# Tuning a nanobody against a Two component regulator three Y domain-containing protein

The target is a Two component regulator three Y domain-containing protein, possibly just one domain of it: MTNEVNWEAAYNDLKSQITFMMEDTRQLLVDNPVKLKINKIVVDKDETFSSLIVDASGDTMMYACYLYHQRSKKELVKTKYQYSNTFVFQLPKGKYFARLFVKNRMTGQKEIDTISFTV

The starting nanobody, numbered sequentially rather than by an antibody scheme, is: QVQLQESGGGLVQAGDSLRLSCTTSGSSFSILWGGWFRQAPGEEREFGASIINDDITDYADSVKGRFTISRDNAKNTVYLQMNSLKAEDTAVYYCAALLVDEGDPEGEYLYWGQGTQVTVSS

Structure prediction before any mutation:
Amino acid sequence: MTNEVNWEAAYNDLKSQITFMMEDTRQLLVDNPVKLKINKIVVDKDETFSSLIVDASGDTMMYACYLYHQRSKKELVKTKYQYSNTFVFQLPKGKYFARLFVKNRMTGQKEIDTISFTV
Amino acid sequence: QVQLQESGGGLVQAGDSLRLSCTTSGSSFSILWGGWFRQAPGEEREFGASIINDDITDYADSVKGRFTISRDNAKNTVYLQMNSLKAEDTAVYYCAALLVDEGDPEGEYLYWGQGTQVTVSS
């Protein structure tokens, strides 16, 4: 008599283990998000353009920028989230501030920082 | 909903000091940007001073060195300390604030106060 493995039971058990591991991994990422941090924001200007470059740490990051003129508080630009950490503007001379957002696309965690600059 | 309340205006003599206050009525908002503008009779409203968060300030040339903007986060209040007042500082002073919802910081709301009269006699 051969020792016959019940392959249907073994398959179902493996499938259940994989499903459970996948759910546990998803829950761990939700419960223990990778720490998202804005390390610095670099303003790089030439004769024509002002660039805001977000140096952040984290996984699956996306970036957004809200830009304002300091004296009118009128919003100039609110960008959508994008994968590039760089925002380029053509701005007249003046004083500005910007809110830079970084978010983990998978967990929804967000970090925000504000910078002022002069053109 | 949210309201800005200015206080501290009044009649003073040239050379005096005055402190304006602008308080937001409570909720989960914080002040991202606070500003003071002023409007003399028959003139357009002009920029006076602004503060971003609690340390990035800007002033119109006409008030720089005499006026100081500040804020108290615990009181949700923006202050304008006005020193060495001159007759040309006579105006209605308006507070403005860009507020951020602490629960959804992408939500931003601009509010204006109703104004407070400052009169400087010589």

Every structure and binding outcome here is a computational prediction, not a measurement.

## 1. Positions 53 and 110

Swapping the binder's asparagine 53 to aspartate and leucine 110 to serine gives higher predicted affinity. Leu110 rests against the target's Lys73, whereas Ser110 hydrogen-bonds to it, a plausible match for lysine's charged tip. Residue 53 only grazes target Thr114 in either form, though neither swap is tested alone. This variant becomes the working design.

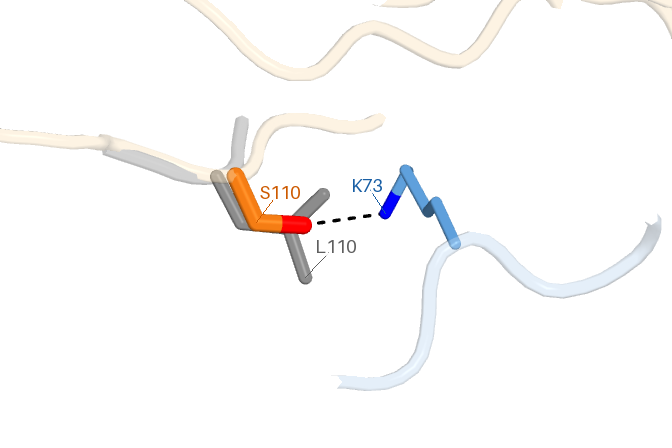
Leucine 110 to serine, with the old side chain in gray, the new one in orange and target Lys73 in blue. Dashes in these pictures mark polar contacts in a single prediction; the discussion ignores those that don't recur across predictions.

## 2. Positions 56, 100, 106 and 111

This variant combines isoleucine 56 to tyrosine, valine 100 to glutamine, glutamate 106 to isoleucine and tyrosine 111 to glutamine. Computed binding goes down sharply. The binder's Glu106 hydrogen-bonds to target Tyr81 and forms a salt bridge with target Lys110, and an isoleucine side chain can do neither. Residue 100 also loses its packing against target Arg99, while 56 and 111 keep their contacts. Losing the glutamate is a likely cause, but the four swaps cannot be separated, and all are dropped.

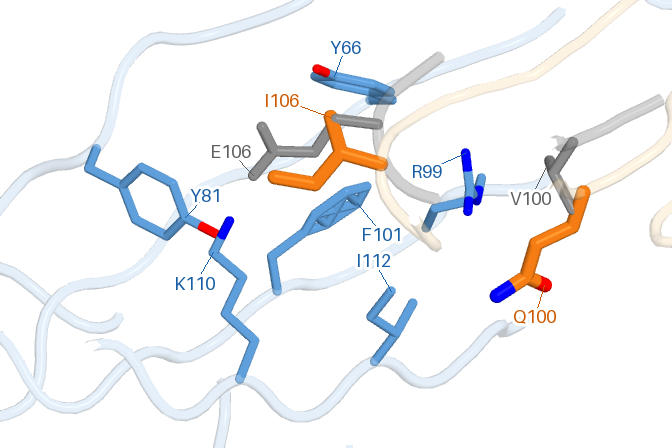
Glutamate 106 to isoleucine and valine 100 to glutamine, with target Tyr81, Arg99, Phe101 and Lys110.

## 3. Position 108

With glutamate 108 to aspartate, the modelled interaction gets stronger. The shorter acid keeps the hydrogen bond to target Tyr68 and the salt bridge to target Lys78. It gives up contacts with the target's Arg99 and Tyr66 and sits near its like-charged Glu75, while binder Glu106 gains a backbone hydrogen bond to that Tyr66. These trades do not clearly explain the gain, though a less flexible side chain may cost less to hold in place. Asp108 joins the working design.

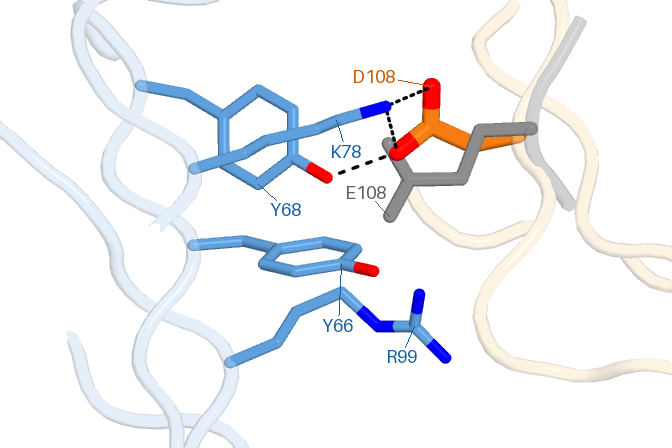
Glutamate 108 to aspartate, with target Tyr66, Tyr68, Lys78 and Arg99.

## 4. Position 98

Changing leucine 98 to isoleucine leaves predicted affinity about the same. Both isomers lie against target Tyr68, but isoleucine exchanges contact with the target's Phe97 for its Lys73. Binder Asp108 also picks up a salt bridge to target Arg99, without evident net benefit. The working design keeps leucine.

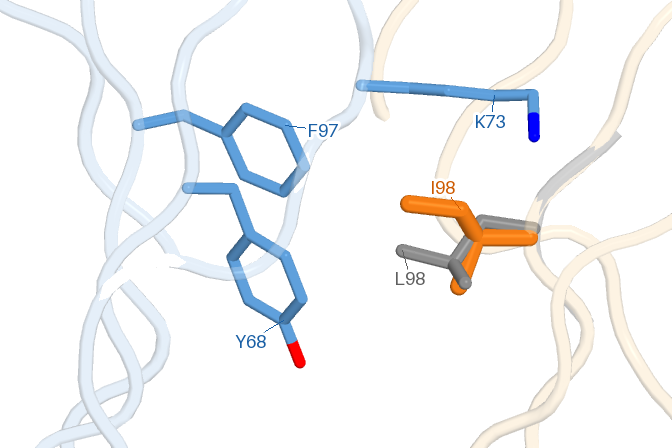
Leucine 98 to isoleucine, with target Tyr68, Lys73 and Phe97.

## 5. Position 96

The swap of alanine 96 to tryptophan makes the modelled interaction weaker. The large ring presses on target Lys73, which alanine hardly reaches. However, binder Trp33 loses its hydrogen bond to the backbone of target Gln70, and binder Val100 loses its packing on target Arg99. The added bulk seems to disturb the surrounding fit, and alanine stays.

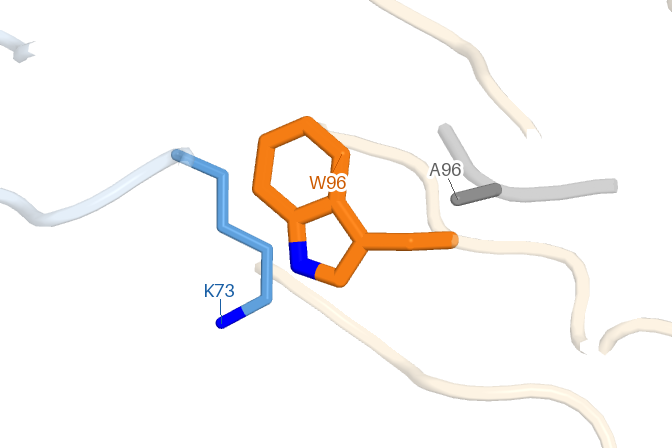
Alanine 96 to tryptophan, beside target Lys73.

## 6. Positions 97 and 98

When alanine 97 to isoleucine is paired with leucine 98 to phenylalanine, computed binding goes down. Residue 97 still only brushes target Lys73. The binder's Phe98 meets the target's Tyr68 and Lys73, just as isoleucine does in variant 4, so these contacts do not explain the decline. Two larger side chains may crowd the base of CDR3. Neither is kept.

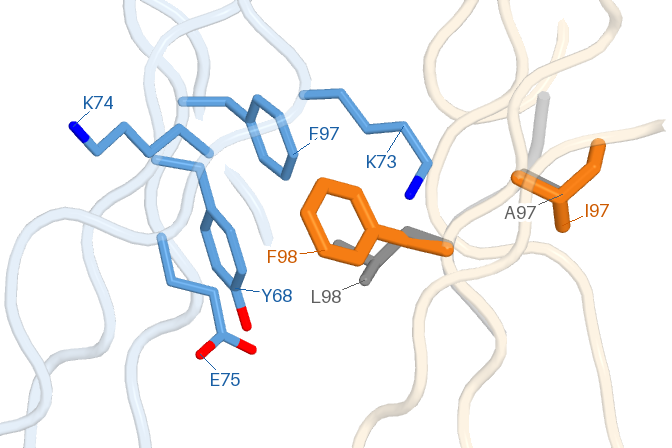
Leucine 98 to phenylalanine and alanine 97 to isoleucine, with target Tyr68, Lys73 and Phe97.

## 7. Positions 54 and 56

Aspartate 54 to threonine and isoleucine 56 to valine together leave computed binding essentially level. Thr54 settles against target Thr114, where aspartate has no lasting contact. The smaller Val56 loosens its touch on target Ser116, and binder Ile52 loses its packing on target Gln70. Gains and losses may cancel, and the working design is unchanged.

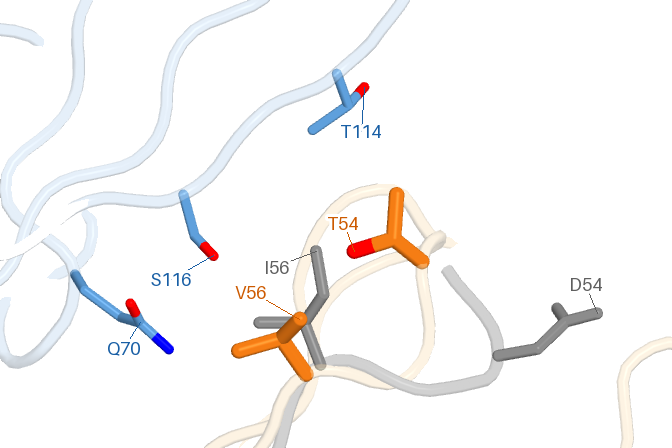
Isoleucine 56 to valine and aspartate 54 to threonine, with target Gln70, Thr114 and Ser116.

## 8. Positions 52, 54, 56 and 98

Here isoleucine 52 to valine accompanies aspartate 54 to threonine, isoleucine 56 to valine and leucine 98 to isoleucine. Predicted affinity is higher. Val52 retains contact with the target's Gln70 and Phe97, and Ile98 again meets its Tyr68 and Lys73.

New hydrogen bonds appear along CDR2. Thr54 bonds to target Ser116, Val56 makes a backbone bond to target Gln70, and binder Ser50 reaches that glutamine's backbone. Binder Asp58 meanwhile loses its salt bridge to target Lys95.

Three of these swaps make little difference in variants 4 and 7. A smaller residue 52 may let the loop seat better, or the benefit may need the whole combination. All four enter the working design.

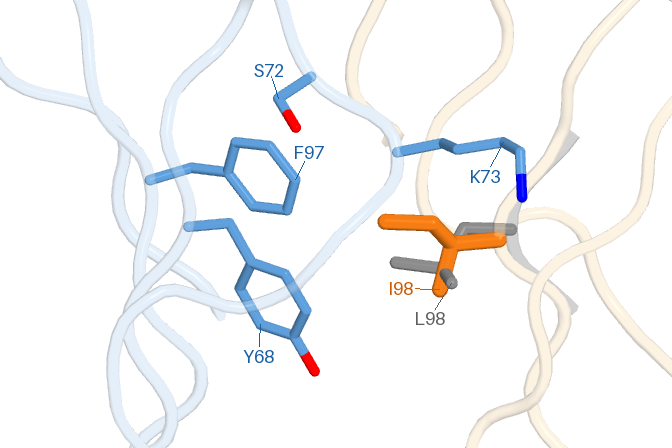
Leucine 98 to isoleucine, with target Tyr68, Ser72, Lys73 and Phe97.

## 9. Position 98

On changing isoleucine 98 to proline, the modelled interaction gets far weaker. Isoleucine nestles against target Tyr68 and Lys73, but the proline variant cannot be placed reliably, so its contacts are unknown. Proline restricts the backbone and lacks an amide hydrogen, which could distort the strand leading into CDR3. Isoleucine stays.

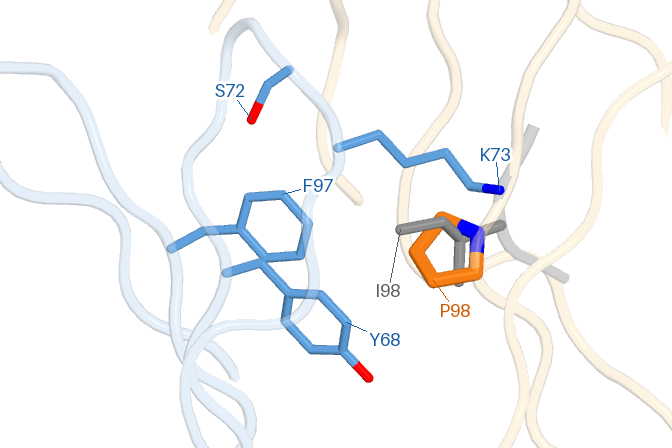
Isoleucine 98 to proline, with target Tyr68, Ser72, Lys73 and Phe97.

## 10. Position 111

Swapping tyrosine 111 to arginine has no clear effect on predicted affinity. Both residues merely skim target Lys73, which probably explains why such different chemistry is tolerated. The working design retains tyrosine.

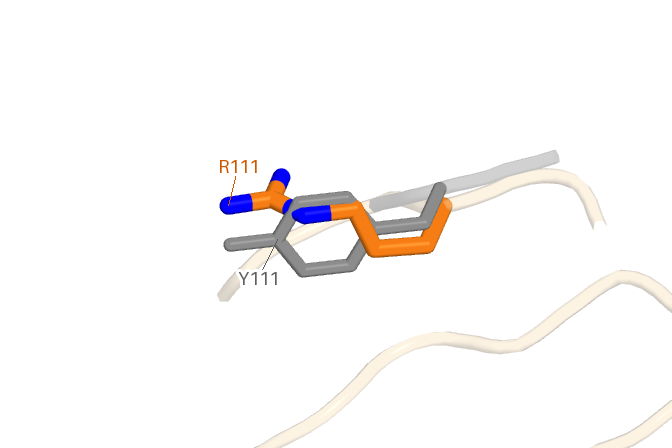
Tyrosine 111 to arginine, with no target residue near enough to draw.

## 11. Positions 50 and 51

With serine 50 to threonine and isoleucine 51 to alanine, computed binding goes down. Thr50 adds a hydrogen bond to target Gln70, which residue 51 scarcely touches in either form. Yet backbone bonds disappear between binder Val56 and target Gln70, and between binder Thr57 and target Lys95. The extra methyl group at 50 or the lost bulk at 51 may shift CDR2. Both swaps are discarded.

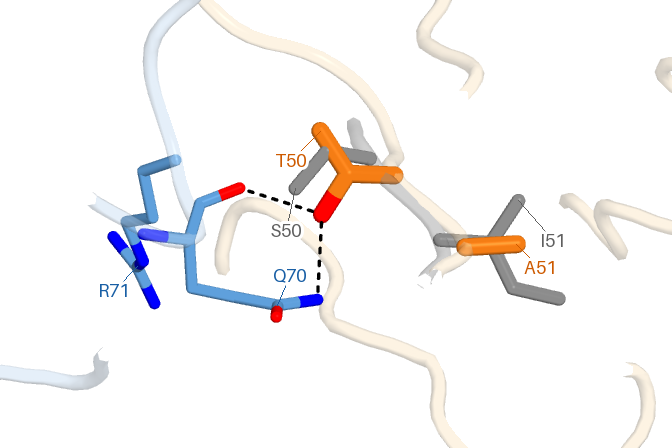
Serine 50 to threonine and isoleucine 51 to alanine, with target Gln70 and Arg71.

## 12. Positions 53 and 57

This variant takes aspartate 53 to asparagine and threonine 57 to serine, and the modelled interaction holds steady. Ser57 preserves the bond to target Lys95, as suits a contact made through the backbone. Residue 53 remains at the fringe of target Thr114, hinting that its charge matters little. Neither swap is carried forward.

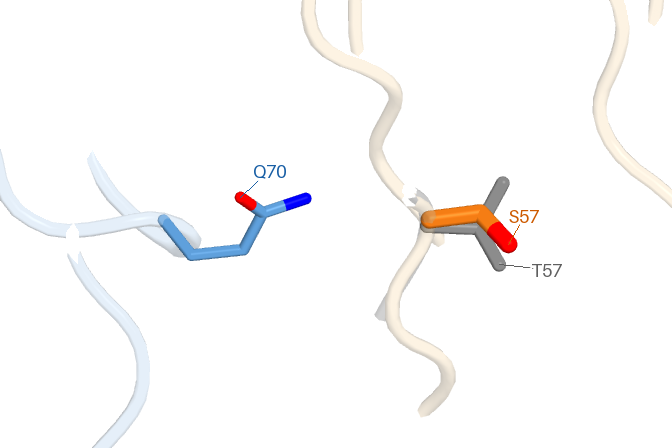
Threonine 57 to serine, near target Gln70.

## 13. Positions 52 and 54

Valine 52 to isoleucine, together with threonine 54 to serine, yields lower predicted affinity. Ile52 keeps contact with target Phe97 but not target Gln70, and Ser54 loses threonine's hold on the target's Thr114 and Ser116. The backbone bonds from binder Val56 and Thr57 vanish too. This fits the idea that CDR2 seats as a unit, although either swap could be responsible. The working design stands.

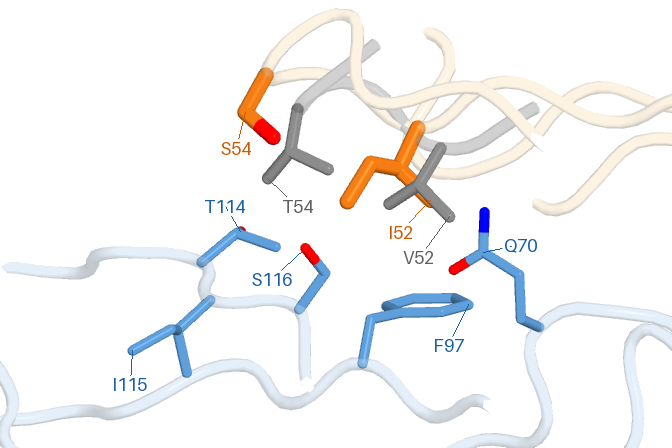
Valine 52 to isoleucine and threonine 54 to serine, with target Gln70, Phe97, Thr114 and Ser116.

## 14. Positions 54 and 105

After threonine 54 to leucine and proline 105 to tyrosine, computed binding goes down steeply. Leu54 has no hydroxyl for target Ser116 and finds no stable contact, and binder Thr57 loses its bond to target Lys95. Tyr105 keeps proline's backbone bond to target Arg99 and its packing on target Ile112, so any cost there might come from a more flexible loop. Both swaps are dropped.

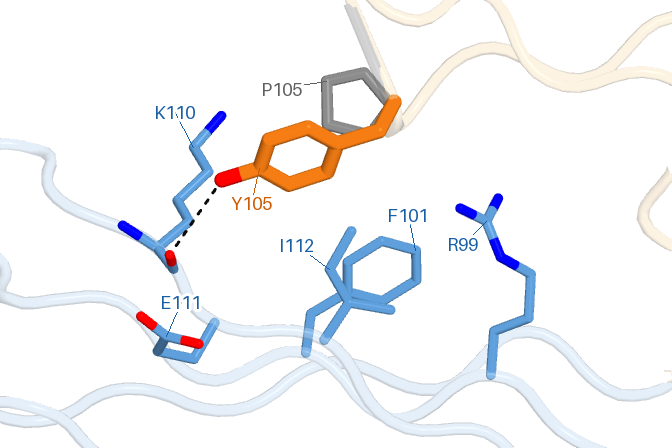
Proline 105 to tyrosine, with target Arg99, Phe101, Lys110 and Ile112.

## 15. Positions 50 and 53

Combining serine 50 to asparagine with aspartate 53 to phenylalanine makes the modelled interaction weaker. Asn50 engages target Gln70 more extensively, but binder Asp58 stops packing against the target's Gln70 and Arg71, and binder Trp33 leaves target Ser72. Phe53 stays peripheral. A larger residue 50 may again be displacing its neighbours, and neither swap is kept.

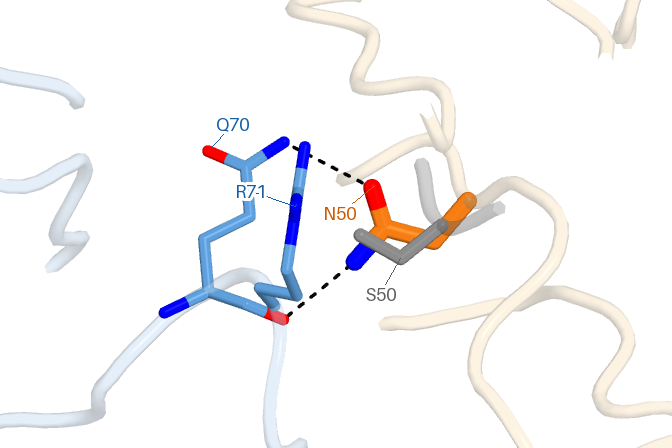
Serine 50 to asparagine, with target Gln70 and Arg71.

## 16. Positions 50 and 105

For serine 50 to histidine plus proline 105 to tyrosine, predicted affinity is much lower. His50 hydrogen-bonds to target Gln70, but no longer to its backbone, and the backbone bonds from binder Val56 and Thr57 are lost. Tyr105 again keeps proline's contacts. Crowding at 50 and lost rigidity at 105 are both plausible causes. The variant is set aside.

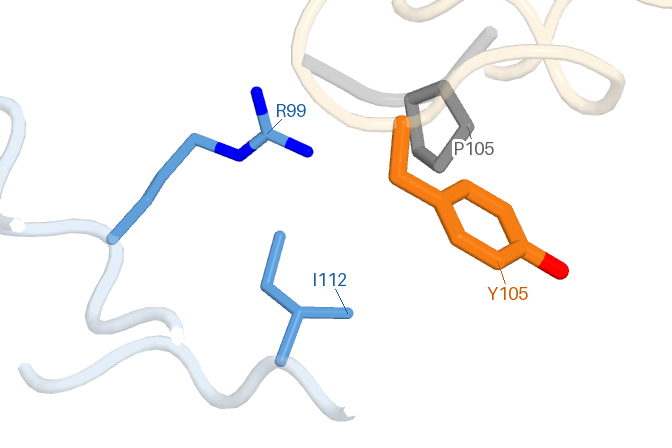
Proline 105 to tyrosine, with target Arg99 and Ile112.

## What the target wants from a binder

The best design is variant 8, whose predicted affinity is far higher than the starting nanobody's: QVQLQESGGGLVQAGDSLRLSCTTSGSSFSILWGGWFRQAPGEEREFGASIVDTDVTDYADSVKGRFTISRDNAKNTVYLQMNSLKAEDTAVYYCAAILVDEGDPEGDYSYWGQGTQVTVSS

It differs from the start at Val52, Asp53, Thr54, Val56, Ile98, Asp108 and Ser110.

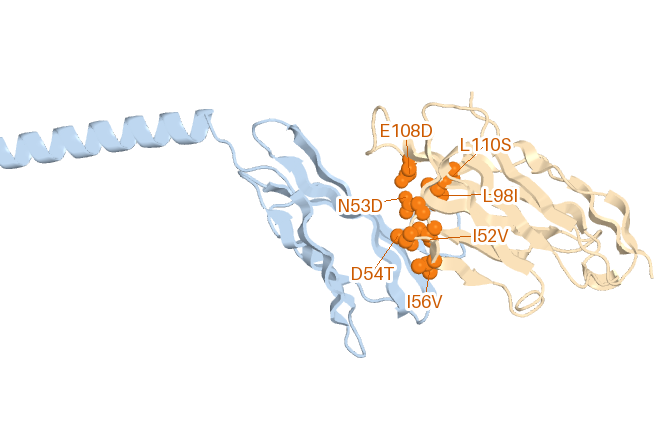
The final complex, with the target in pale blue, the binder in pale orange and the changed side chains as orange spheres.

In CDR2, the predictions favor compact side chains: Ser50, Val52 and Val56 around target Gln70, and Thr54 against target Thr114 and Ser116. The backbone bonds from binder residues 56 and 57 appear more valuable than the salt bridge from binder Asp58 to target Lys95, which returns only in variants with lower predicted affinity.

In CDR3, they favor a medium aliphatic residue at 98 against target Tyr68, glutamate at 106 for target Tyr81 and Lys110, and aspartate at 108 for target Tyr68 and Lys78. A small hydroxyl side chain at 110 probably suits target Lys73. The binder's Leu32 and Trp33 cover target Phe97, and its Phe47, Asp58 and Tyr59 hold target Arg71, though none of these is varied.

The predictions argue against proline at 98 and tryptophan at 96. Less directly, from combined swaps, they also argue against enlarging Ser50, adding bulk at 97 and 98, or replacing Thr54, Pro105 or Glu106.